# Minibinder variants against a bacterial methyltransferase

The target was the constitutive methylated-DNA--protein-cysteine methyltransferase from bacteria.

Target sequence: MSKKFFSKVYNLVSKIPQGKVATYGQIAAMLGEPKSARIVGWAMRSAPDNLHLPCHRVVNKSGGLSPDYVFGSSEFQRFLLESEGIIFRNDGRIDMEKCLWDGKS

Starting binder: MLEYYKKLSKEERAKIQRAYIMTMPGYWAEANYYKNKDKARYEKAQANLEKERAKYKEFIKDFALLQ

Backbone model:
Amino acid sequence: MSKKFFSKVYNLVSKIPQGKVATYGQIAAMLGEPKSARIVGWAMRSAPDNLHLPCHRVVNKSGGLSPDYVFGSSEFQRFLLESEGIIFRNDGRIDMEKCLWDGKS
Amino acid sequence: MLEYYKKLSKEERAKIQRAYIMTMPGYWAEANYYKNKDKARYEKAQANLEKERAKYKEFIKDFALLQ
Repeated sequence: MSKKFFSKVYNLVSKIPQGKVATYGQIAAMLGEPKSARIVGWAMRSAPDNLHLPCHRVVNKSGGLSPDYVFGSSEFQRFLLESEGIIFRNDGRIDMEKCLWDGKS
Repeated sequence: MLEYYKKLSKEERAKIQRAYIMTMPGYWAEANYYKNKDKARYEKAQANLEKERAKYKEFIKDFALLQ
């Protein structure tokens, strides 16, 4: 694992706008390492608190929420995202057509 | 609440948002602890949780208007 890669992940995640989400795989691909989604996940779990990153805006493929959040984590992540205007489908997944970040804002 | 948030930098808003994200799970944990153990304390914990959720929604609504 490269410390430079983790820093690139943090910088990119900091740019995800309110009301949008990005997937772990999308972040990996945008950084030139499309097979490294799991490493992106590890970087997010290692993120320094003082960076104040919007980690809740990083989600699984097809809009699935992360199970790793503390105390009812999927419900809490959903609350955070819905408060930001994220739209959820009836199956509990995010409407990615409307909410996926295009990487440019 | 909106007037206060208009004075904050982007970085200060991110810090405040992170503080909510880091502290709100404790409200869930308190409510869950009293669930099926102490109805009065459970209801108090739920009220505290809902109050904190409402503060967060107001903060996020105001933050969106400033971005």

Every structure and every effect on binding reported here came from computation, not from experiment.

## The binder's second and third helices

The first candidate carried A14L, K15L and A29F in the binder's second helix. K15 had rested against target H52, A14 had grazed it, and A29 had no steady partner. For this variant, the predicted strength of binding shrank sharply relative to the start. The model could not place it reliably, so no contacts explained the loss.

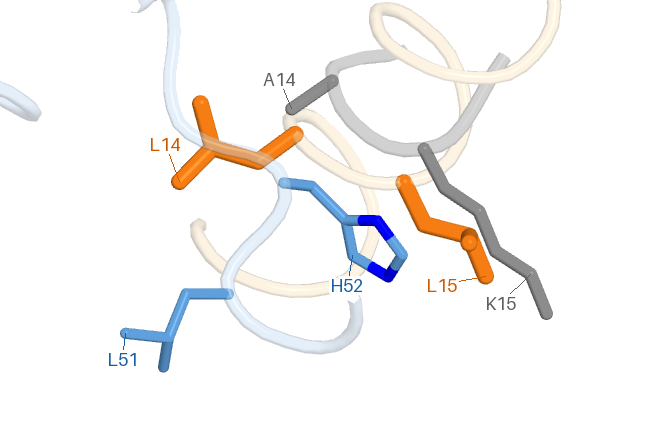
K15L and A14L near target L51 and H52, with old side chains in gray, new ones in orange and target residues in blue. Only one of the repeated predictions is pictured each time, with dashes for its possible hydrogen bonds; the text counts only contacts that most of the models share.

The next candidate, also built on the start, combined I21L, A29L and F63L. I21 had lain against target F76 and L80, F63 had brushed target Q18, and A29 had no lasting contact. According to the structural model, these replacements greatly decreased binding. No dependable pose emerged. Leucine may have fitted the hydrophobic patch less well than isoleucine, but its effect was not isolated.

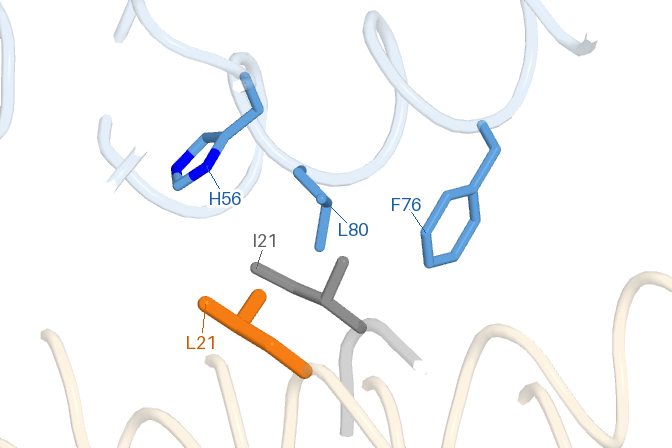
I21L beside target H56, F76 and L80.

R18V, R53Y and Y56W came next. R18 had formed a salt bridge with target D49 and leaned on H52, while R53 had touched target F79, and Y56 had covered target F79, L80 and S83. The prediction was that this variant may well bind far less tightly than the start. Its placement was uncertain, though a lost salt bridge and crowding by larger rings were both plausible causes.

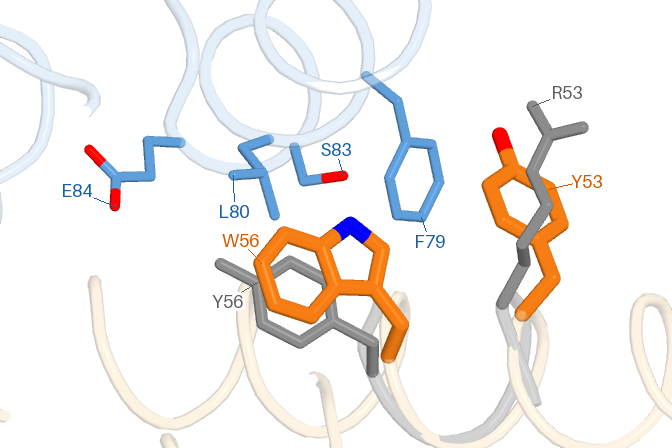
Y56W and R53Y, laid onto the earlier design's pose, with target F79, L80, S83 and E84.

Another candidate joined R18I, I21V and K57R. The old residues had met target D49 and H52, target F76 and L80, and target F79, respectively. What these replacements produced was much weaker predicted binding, and the start remained the current lead. With no trustworthy pose, lost polar bonding at position 18 and reduced bulk at 21 could only be suspected.

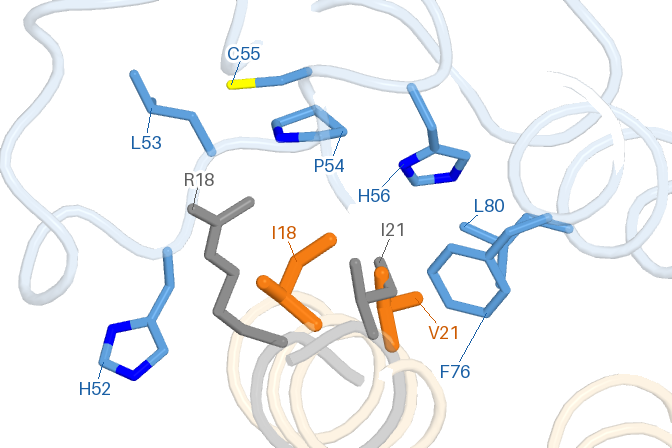
R18I and I21V among target H52, L53, H56, F76 and L80.

R18Y, P25K and K57R were then tried together. R18 had engaged target D49 and H52, P25 had touched target F76, and K57 had touched target F79. Modeling suggested that the binder gained affinity, and this candidate became the current lead.

Y18 hydrogen-bonded to target D49 and lay against both D49 and H52. K25 bonded to the backbone of target V70 and contacted F71 and F76. Binder R57 stayed on target F79, and binder Q17 gained a hydrogen bond to the target's own R57. Tyrosine may have suited its site by offering a ring for packing and a hydroxyl for the aspartate, although no replacement could be credited alone.

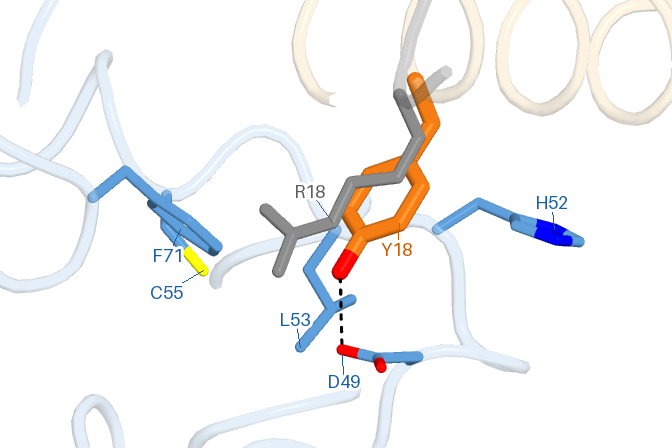
R18Y with target D49, H52, L53, C55 and F71.

## Around target F79 and Q18

A14N and R53K were made on the current lead, where A14 had skimmed target H52 and R53 had rested on target F79. For this variant, the computed strength of binding grew, and both replacements were carried forward. N14 and K53 kept the same partners as their predecessors, so the contacts did not explain the gain.

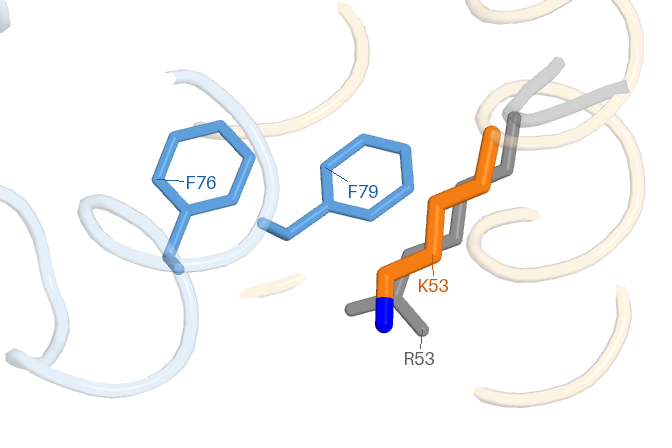
R53K next to target F76 and F79.

F63M altered a third-helix residue that had only grazed target Q18. According to the structural model, it increased binding, making this candidate the current lead. M63 also made only glancing contact, but binder I60 now settled against target Q18. The flexible methionine may have let this end of the helix sit closer than the rigid ring had.

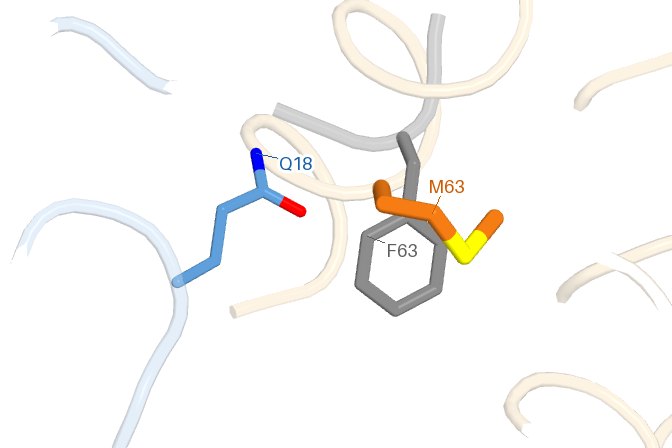
F63M beside target Q18.

## From target H52 across the aromatic patch

Y18E and I21M replaced the tyrosine on target D49 and H52 and the isoleucine on target F76 and L80. By prediction, this variant may well bind less tightly than the current lead, and it was set aside. E18 hydrogen-bonded to target H52 but left D49, while M21 touched target H56 and L80 but left F76. Binder Q17 lost target R57, and I60 no longer rested on target Q18. Repulsion between glutamate and target D49 may have contributed.

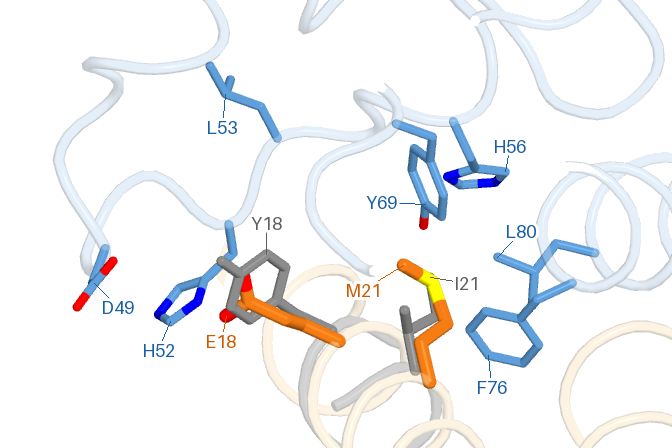
I21M and Y18E with target D49, H52, H56, F76 and L80.

The next candidate held M1E, K25R and W28I. M1 had no stable partner, and K25 had reached target V70, F71 and F76. W28 had hydrogen-bonded to target S73 and covered E75 and F76. What this set produced was essentially unaltered predicted binding, so the current lead stayed. R25 and I28 kept only target F76, and I60 eased off target Q18. A new hydrogen bond from binder E11 to target H52 may have compensated, or the lost contacts may have mattered little.

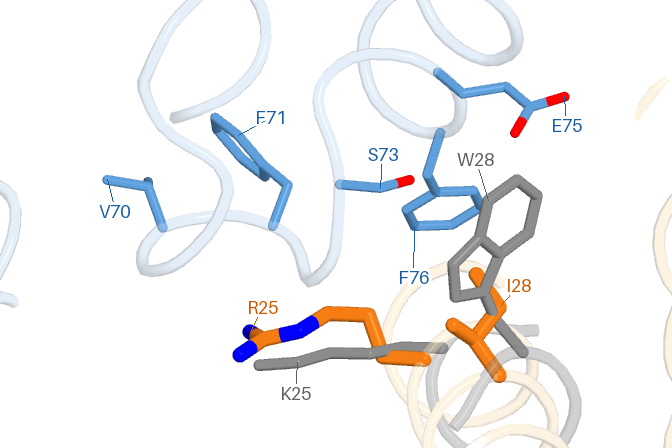
K25R and W28I with target V70, F71, S73, E75 and F76.

K53H and A64R changed a lysine lying on target F79 and an alanine just reaching target Q18. Modeling suggested that the binder roughly retained its affinity, and neither replacement was kept. H53 held target F79 and hydrogen-bonded to S83, while R64 brushed target Q18 and E84. Elsewhere, binder W28 and L49 took over from M24 on target F79, Y56 replaced Q17 in bonding to target E84, and I21 left target F76. Gains and losses apparently balanced.

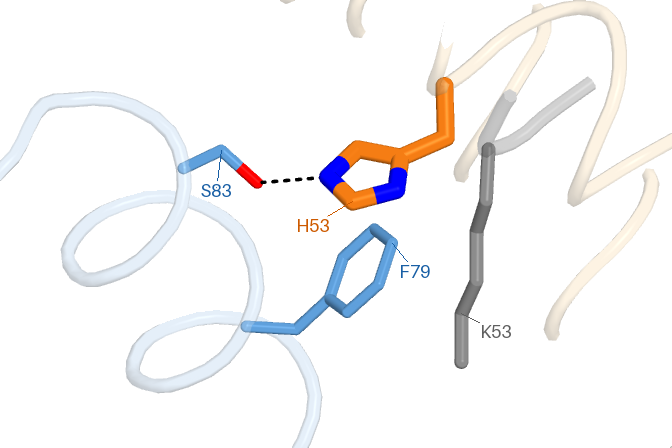
K53H beside target F79 and S83.

Y18L was then paired with A64R. Y18 had engaged target D49 and H52, and A64 had lightly touched target Q18. For this variant, the predicted strength of binding shrank steeply, and the current lead stood. L18 contacted target H52 and L53 but not D49, and R64 made only faint contacts. Binder W28 and A29 reached target F71, but I60 and Q67 lost their hold on target Q18. Since A64R had been tolerated alongside K53H, losing the tyrosine's ring and hydroxyl seemed the likelier cause.

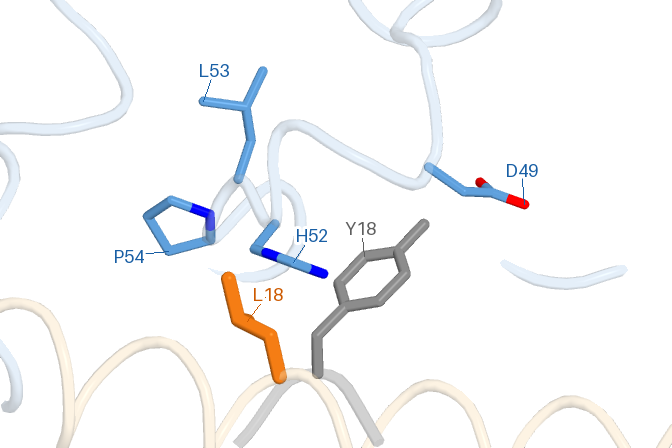
Y18L with target D49, H52, L53 and P54.

K15Y, Y18T and I21L followed. K15 had leaned on target H52, Y18 on target D49 and H52, and I21 on target F76 and L80. According to the structural model, the combination greatly decreased binding, and it was dropped. Y15 scarcely reached target H52, T18 bonded to that histidine instead of target D49, and L21 kept only target L80. Binder Q17 and Q67 also lost their hydrogen bonds. Threonine was perhaps too short to span the site, and leucine's different branching may have cost the contact with target F76.

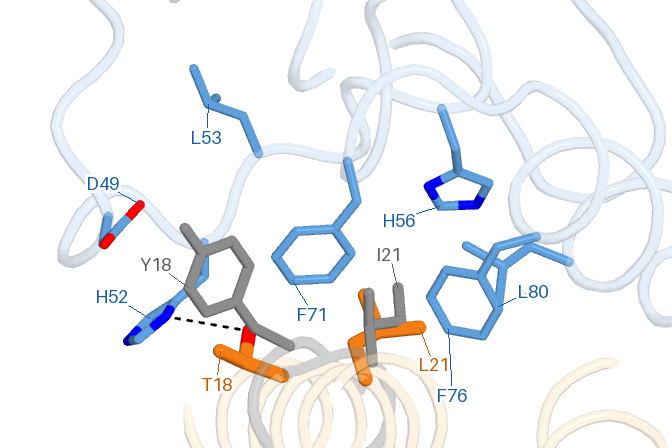
I21L and Y18T with target D49, H52, H56, F76 and L80.

## Side chains along the binder's second helix

N14A restored alanine where asparagine had grazed target H52. Taken alone, this variant was expected to bind about as tightly as the current lead, which kept N14. A14 grazed the same histidine. This hinted that the earlier paired gain owed more to R53K, although the background had since changed.

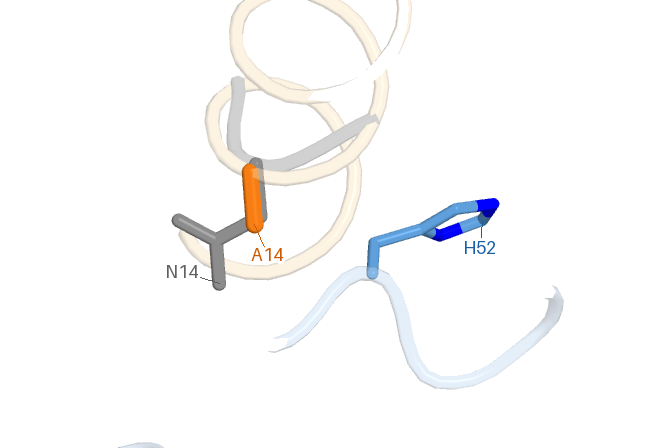
N14A near target H52.

I21A shortened the side chain that had bridged target F76 and L80. What it produced was weaker computed binding, so I21 stayed. A21 reached only target L80, and new contacts from binder M22 to target F71 and from W28 to target F79 did not make up the difference. Alanine probably left the hydrophobic patch underfilled.

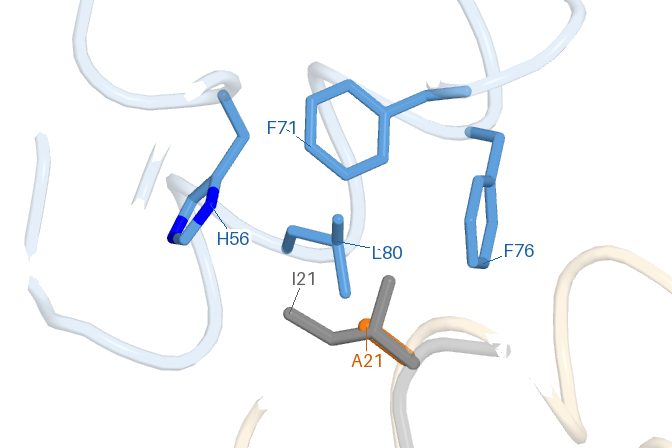
I21A with target H56, F71, F76 and L80.

K25A removed the lysine that had bonded to the backbone of target V70 and lain along F71 and F76. Modeling suggested that the binder retained about the same affinity, and the current lead was unchanged. A25 still touched both rings, binder M22 gained target F71, and I60 eased off target Q18. The lysine's hydrogen bond thus appeared dispensable. Any earlier benefit from P25K may have come from removing proline from a helix.

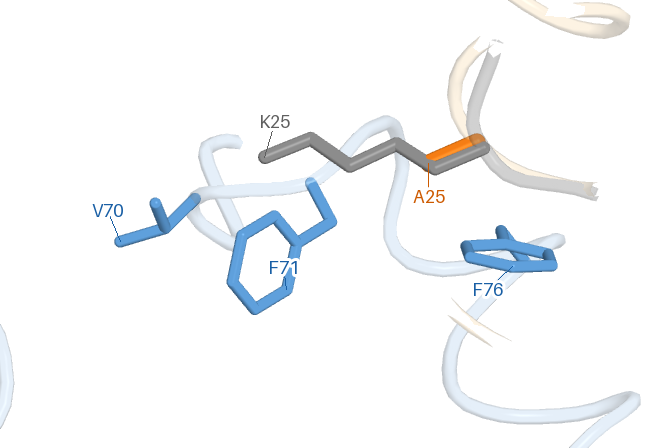
K25A with target V70, F71 and F76.

K10S, K15Q and M63L were made together. K10 had brushed target S14, K15 had rested on target H52, and M63 had grazed target Q18. For this variant, the predicted strength of binding shrank, and it was not kept. S10 had no steady partner, while Q15 and L63 kept theirs. Binder E11 gained a hydrogen bond to target H52, but I60's packing and Q67's hydrogen bond at target Q18 disappeared. That loosening fitted a role for methionine at 63, though the two lost positive charges could also have mattered.

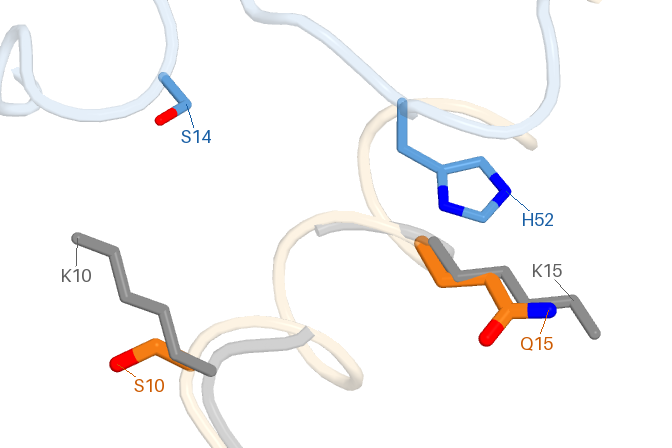
K15Q and K10S near target S14 and H52.

## The whole interface

The best design overall was the F63M candidate, which also carried A14N, R18Y, P25K, R53K and K57R. It was predicted to bind far better than the start, with a confidently modeled interface.

Final binder: MLEYYKKLSKEERNKIQYAYIMTMKGYWAEANYYKNKDKARYEKAQANLEKEKAKYREFIKDMALLQ

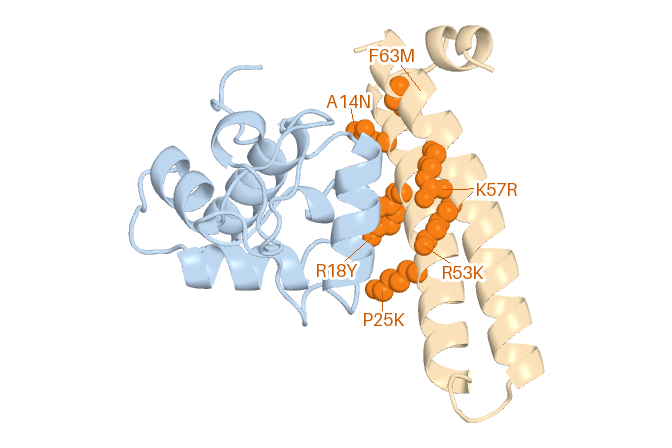
The final complex, with the target in pale blue, the binder in pale orange and side chains that differ from the start as orange spheres.

The predictions favored a binder that covered the target's hydrophobic F76, F79 and L80 with I21, M24 and Y56, flanked by the long side chains of K53 and R57. Position 21 did best with isoleucine: alanine alone weakened predicted binding, and every combination containing leucine, valine or methionine there fell behind.

On one side, the predictions favored tyrosine at binder position 18, hydrogen-bonding to target D49 and sharing target H52 with K15. On the other, they favored methionine at 63, with I60 and Q67 engaging target Q18. Binder Q17 added hydrogen bonds to target R57 and E84. Positions 14 and 25 accepted alanine, and 28 accepted isoleucine in one combination. The changes to avoid were shrinking or reshaping I21 and putting aliphatic, short polar or acidic residues at 18, though those at 18 were only tested alongside other replacements.